# Designing a minibinder against LptC

An exposed β-strand poses a double chemical problem. Its backbone needs hydrogen-bond partners in register, while its side chains may mix greasy groups that favor burial with charges that are costly to remove from water. The site on LptC, the periplasmic protein of the LPS export ABC transporter from Cytophagales, presented such a mixture beside an acidic tail.

Target sequence: MREAEHVEMFYSEAQVVKVKMLADLVYEFQNGDREFPKGIYLEFFDETGNLSSTLRANHAYYFKNEDQWRARGKVEVINLAKNEQLNTEELFWRPTKEEIHTESFVTIRMQNEVIYGEGLEAKQDMSSYTIKKPQGEFTIEENETPR

Starting 90-residue minibinder: GSYILKFREEDNILTLSLNDDEKTVEIDKEKFKGEYTYDGKIRPAKHVDFPKGILVTAFVFEEDGKEYLVLIILNAKTKKIRDKKFILLN

Backbone model:
């Protein structure tokens, strides 16, 4: 097991940075798995290099053989262009597919609505998503209600 | 102030509720008996009158292999559209 502190990692494709990760503590195990006991912060960039979304969690684990990440504890994903926020307690991320998913309860908050689900599959930047057993609330402004 | 429209979709049943259950409606999506013209096509729809001048029209819309439940929020008197909500089903 190796230990590193204040780690900054980059994933690039075709000479364009696609993901930047920050972590205060990482353990790397002999099988290539990694644990992030103090959490992670991720920045996802679009094809033009602009920040498109972020992910935060209190804990993470990387499964080397599956090339899959598991985020746990107050997981937060924000789509910056739409100002939409996903919250859940557990989220899986597959970088090569640019996809996230969970079977845990999710909340997605938007300007005038909130949607809940008992699971989600999405693109990592939340440009599209499918919510299982969706429920939600829409706010309708009273000042535009006719008499 | 504002009004809260809640929805829940499970097993082809859409539940709509306004303002802490002032009115709650359960609708079978396979039994939409009304009609609504959307994107140039007449579609099976359900129209629900809620208190406070709110009309909700629900129908299914398919685009690019994805299926959506669409909720149109209308002024019940003027029929002008106040909002549209797309809920991805698949």

All structures and binding outcomes here were computed by a model, and none was measured. Each candidate was made from, and compared with, the best design so far, called the reference.

1. The first candidate combined E10Y and R82K. Binder E10 had formed a salt bridge with target K133, and R82 had hydrogen-bonded to target T145 and the E141 backbone. The pair was predicted to be neutral and was not kept. Y10 lay against K133 and K82 bonded to the target's E142 backbone, so new contacts may have offset the old.

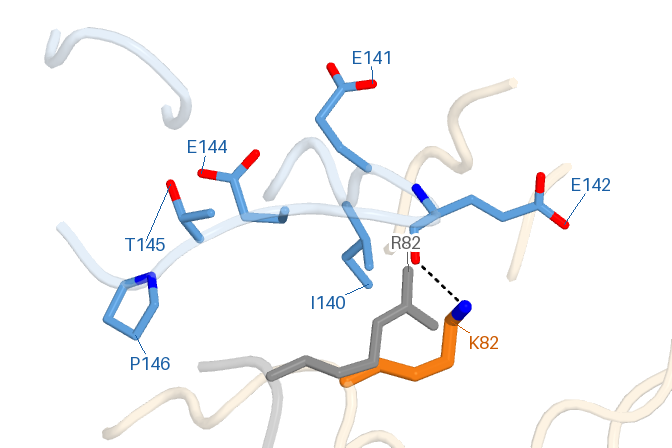
R82K near target E141, E142 and T145, with the old side chain gray, the new one orange and target residues blue. Only one of the repeated predictions is pictured each time, with dashes for its possible hydrogen bonds; the description keeps to bonds found in a majority of the models.

2. K85V replaced a lysine that touched target F138 and paired with E113. Predicted affinity fell, and the starting design remained the reference. No reliable pose emerged, but a short, uncharged valine could not have preserved the salt bridge, which may explain the loss.

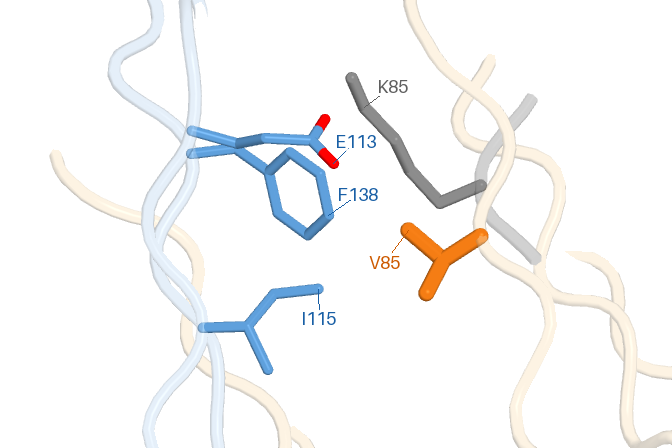
K85V beside target E113, I115 and F138.

3. I4K and K66L changed an isoleucine resting on target E137 and a lysine that only grazed target S128. This candidate was expected to be a weaker binder and was dropped. Its placement was uncertain, leaving the cause unresolved.

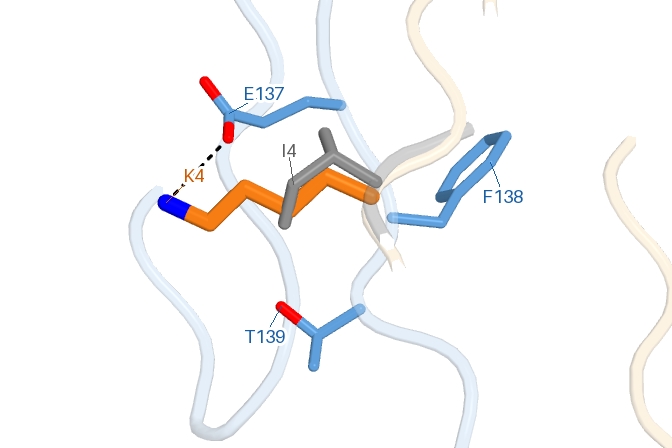
I4K beside target E137, F138 and T139.

4. E9F altered a residue in the binder's first strand whose backbone bonded to that of target P134. The modelled interface improved, and F9 entered the reference. The backbone bond persisted, while binder E10 gained packing against K133 and binder L89 against P134. With no new contact from F9 itself, the benefit may have been indirect.

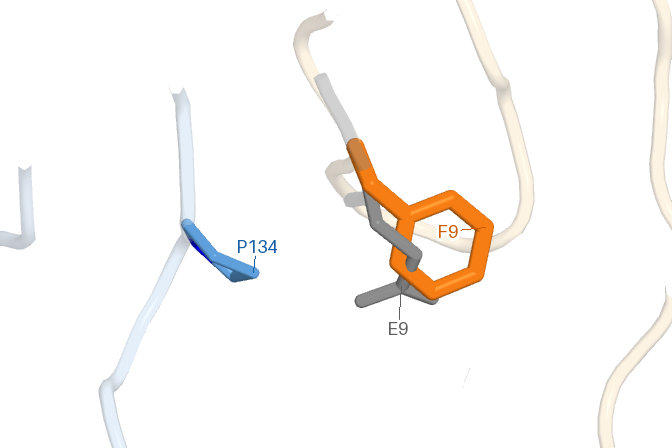
E9F beside target P134.

5. Y3A was paired with E10L. Y3 had contacted target E142 and made a backbone bond with I140, while E10 paired with target K133. Predicted affinity was about unchanged, so the reference stood. A3 kept the backbone bond, and L10 scarcely reached K133. New contacts from binder L18 to I140 and binder K52 to E142 may have compensated.

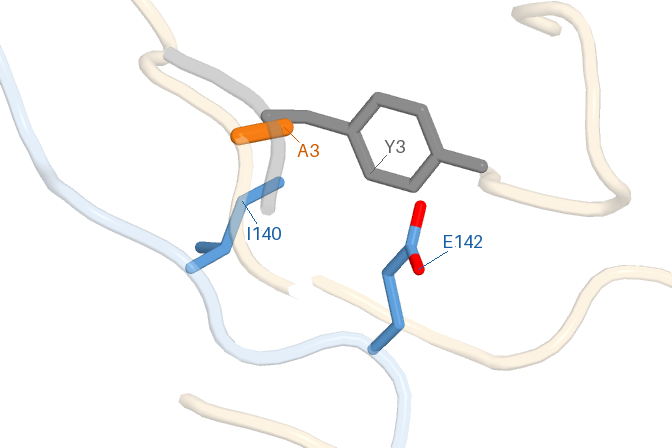
Y3A beside target I140 and E142.

6. F9S put a small polar residue at the position bonded to the target's P134 backbone. The replacement was predicted to be strongly deleterious and was discarded. There was no dependable pose to inspect, though serine may have supported the strand less well than phenylalanine.

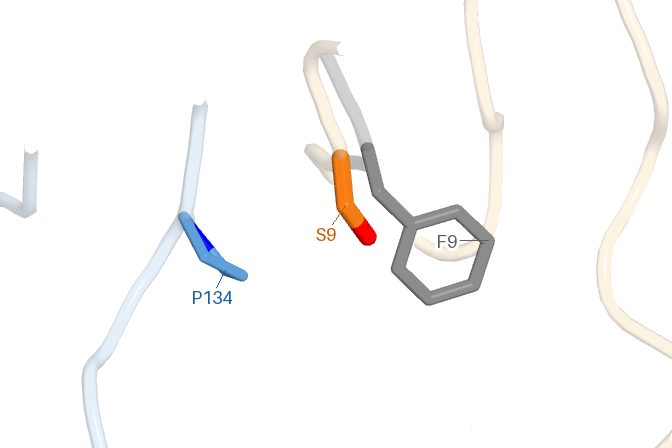
F9S beside target P134.

7. K80Y and K84R replaced two lysines in the binder's eighth strand, neither in lasting contact with the target. Predicted affinity rose sharply, and both were carried forward. In a shifted pose, Y80 lay along the target's tail from E144 to R147, while R84 formed a salt bridge with E113 and rested on F138. A broad ring and a long cationic side chain plausibly suited these surfaces, although their contributions were not separated.

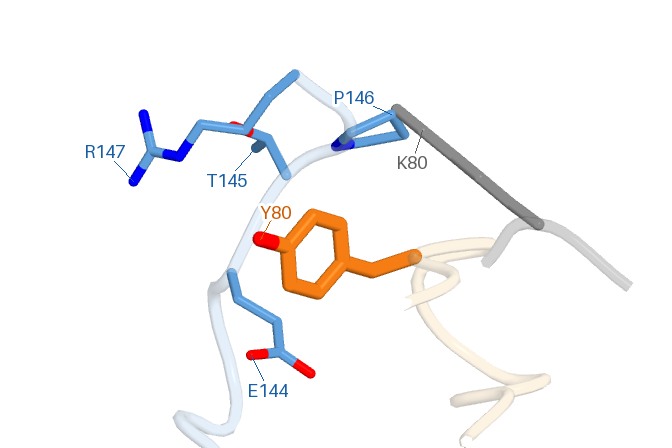
K80Y beside target E144 to R147, with the old binder laid onto the new pose.

8. L5F and F86W enlarged two hydrophobic residues. L5 had sat against target F138, and F86 against target I115, I131 and P134. The candidate was expected to be a much weaker binder and was set aside. It could not be placed with confidence, so crowding by either ring was only a possible explanation.

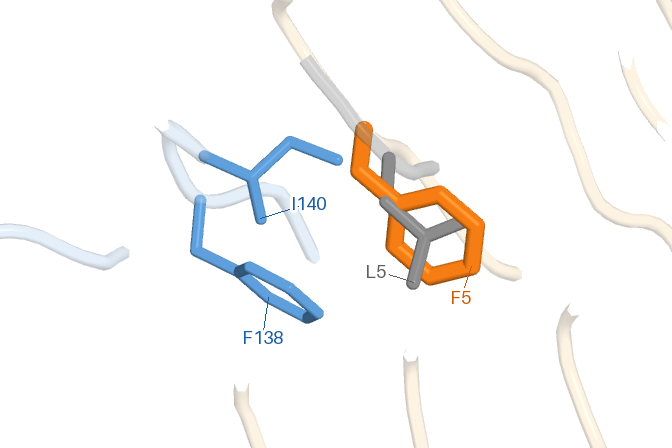
L5F beside target F138 and I140.

9. G1M added a side chain to the binder's first residue, which shared a backbone bond with target E142. The modelled interface deteriorated greatly, and glycine stayed. M1 kept that bond and touched E142, but the pose moved, separating binder Y3 from its packing on I140, I73 from F138 and Y80 from E144. The rearrangement probably cost more than it gained.

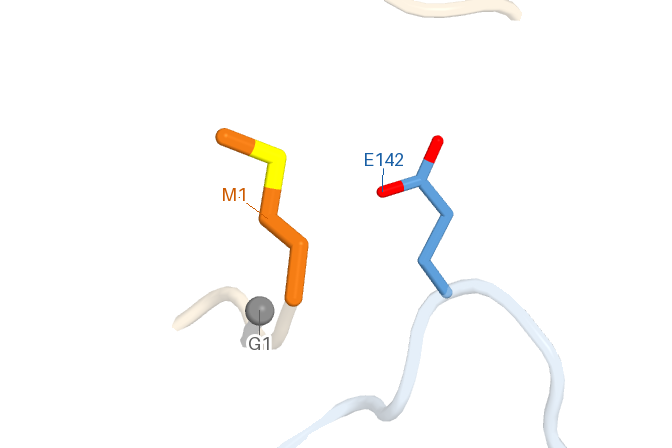
G1M beside target E142.

10. L5I and R8Y changed first-strand residues lying against target F138 and Q135, respectively. Together they were predicted to be deleterious, and neither was kept. Both contacts survived and I5 also touched target I140, while binder I4 lost target T139. These small differences did not clearly explain the result.

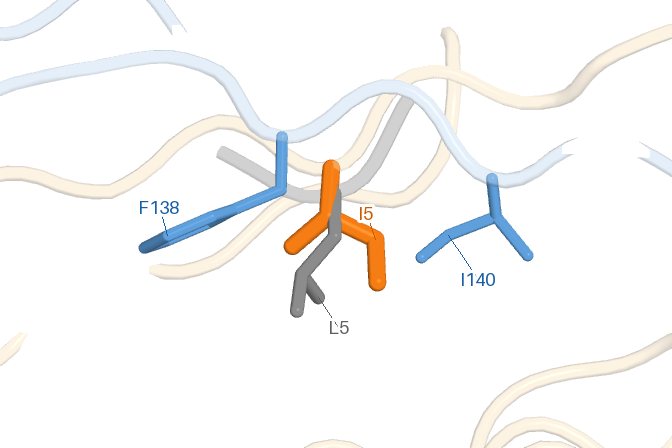
L5I beside target F138 and I140.

11. Y80K and R84T replaced the tyrosine on the target's tail and the arginine on target E113 and F138. Predicted affinity fell steeply, leaving the reference in place. Neither new residue held a stable contact. Binder K85 regained its salt bridge to E113, but this apparently could not substitute for the Y80 and R84 pair.

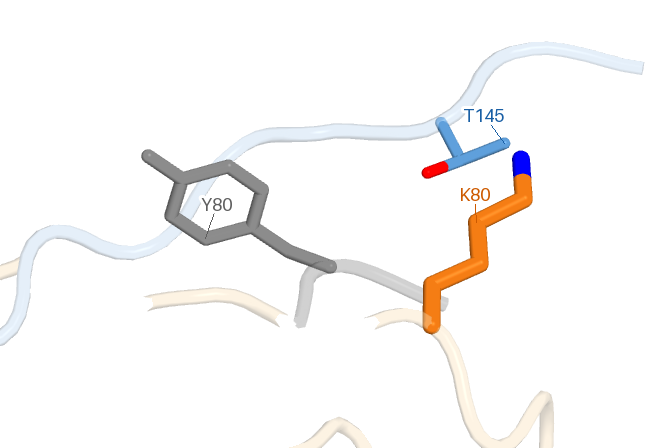
Y80K near target T145, with the old binder laid onto the new pose.

12. L88Y changed a binder loop residue that touched target P134. A far weaker binder was expected, and leucine was retained. Y88 lay against target Y129 and T130 and made a backbone bond with I131. The pose shifted, however, and binder N75 and R82 lost hydrogen bonds to target E144 and T139, suggesting that accommodating the ring disturbed distant contacts.

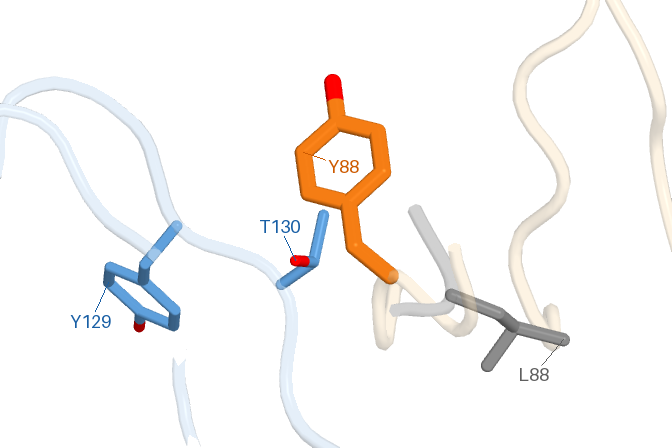
L88Y beside target Y129 and T130, with the old binder laid onto the new pose.

13. F7A came with E10G. F7 had nestled among target I115, P134, Q135, G136 and F138, and E10 had paired with K133. The combination was predicted to be highly deleterious and was rejected. No trustworthy pose was found. Losing the ring was a likely cause, since other candidates had tolerated changes at position 10, but glycine could also have loosened the strand.

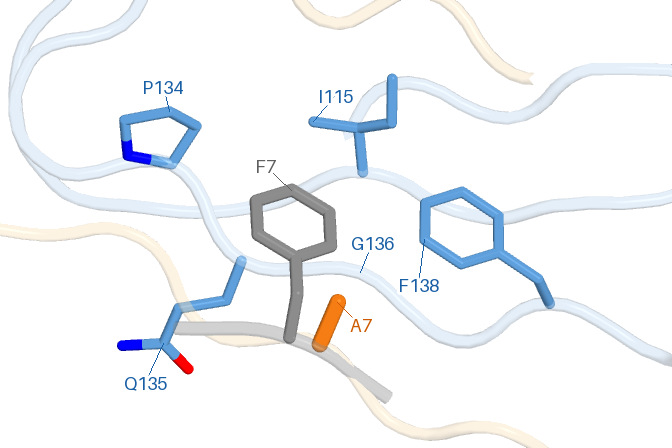
F7A among target I115, P134, Q135, G136 and F138.

14. Y3K and F9W replaced the tyrosine against target I140 and E142 and the phenylalanine bonded to the P134 backbone. The modelled interface deteriorated markedly, so the reference held. Both backbone bonds remained and W9 leaned on P134, but K3 lacked the tyrosine's packing, and binder I54 and I73 lost target I140 and F138. Poorer hydrophobic coverage, from either replacement, may have been responsible.

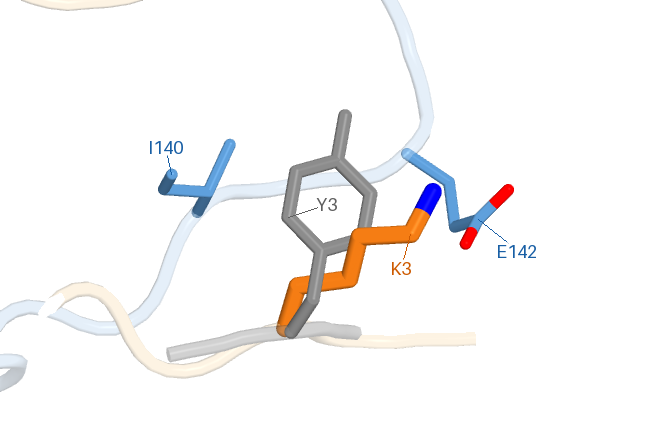
Y3K beside target I140 and E142.

15. D21G and I87E were tried together. D21 had no persistent target contact, while I87 touched target T130 and shared a backbone bond with I131. This candidate was expected to be a stronger binder and became the reference. E87 kept those contacts and added a hydrogen bond to T130, and binder R84 gained one to target Y129. A carboxylate plausibly suited the threonine hydroxyl, though G21, still out of contact, could have helped indirectly.

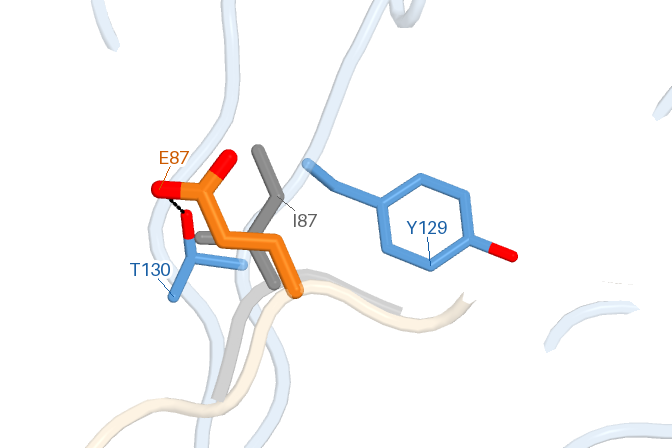
I87E beside target Y129 and T130.

16. R8D and R82E reversed two charges. R8 had touched target Q135, while R82 lay on target F138 and bonded to the T139 backbone. Predicted affinity dropped substantially, and both arginines stayed. D8 still touched Q135, but E82 lost the arginine's contacts and sat near target E113, where repulsion probably contributed.

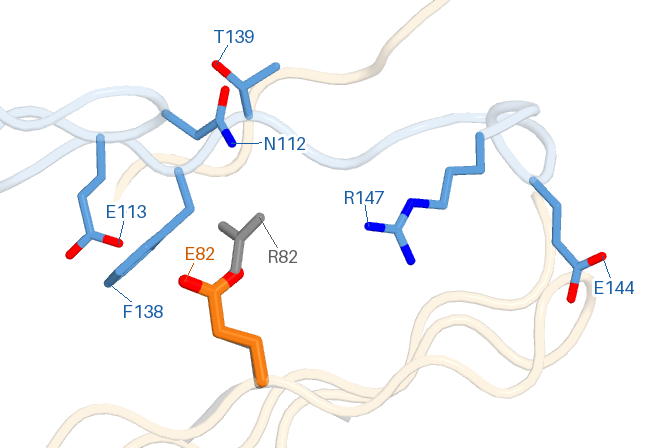
R82E near target E113, F138, T139 and E144.

17. Y3D and E87I changed the tyrosine on target I140 and E142 and the glutamate bonded to target T130. They were predicted to be strongly deleterious and were not adopted. D3 retained only its backbone bond, I87 lacked the T130 hydrogen bond, and binder G1 and S2 lost contacts with target E142 and E141. An acid beside the acidic tail may have compounded the loss at T130.

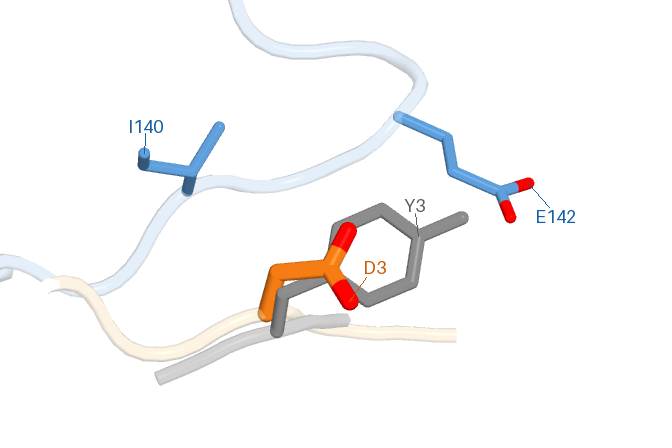
Y3D beside target I140 and E142.

The best design was candidate 15, carrying E9F, D21G, K80Y, K84R and I87E. It had a confidently modelled interface and was expected to be a much stronger binder than the start.

Final sequence: GSYILKFRFEDNILTLSLNDGEKTVEIDKEKFKGEYTYDGKIRPAKHVDFPKGILVTAFVFEEDGKEYLVLIILNAKTKYIRDRKFELLN

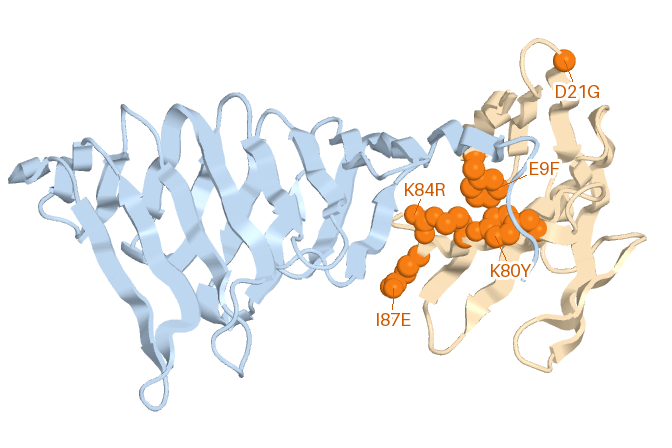
The final complex, with the target pale blue, the binder pale orange and side chains that differ from the start as orange spheres.

The predictions favored a binder that paired its first strand with the target backbone from P134 to E142, and positions 87 and 89 with target I131. Binder L5, F7, I54, L71, I73 and F86 covered the hydrophobic surface formed by target I115, I131, F138 and I140. Phenylalanine was preferred at binder position 9, the only gain traced to a single replacement. Evidence from paired replacements favored an aromatic at 80 against the tail, arginine at 84 facing E113, a positive charge at 82 and a hydrogen-bond acceptor at 87 facing T130.

The predictions disfavored G1M, F9S, K85V and L88Y individually. Less certainly, because the changes came in pairs, they argued against charges at binder position 3, acids at 8 and 82, larger rings at 5 and 86, and removing the ring at 7. An added local contact was no assurance of higher predicted affinity when contacts elsewhere were lost.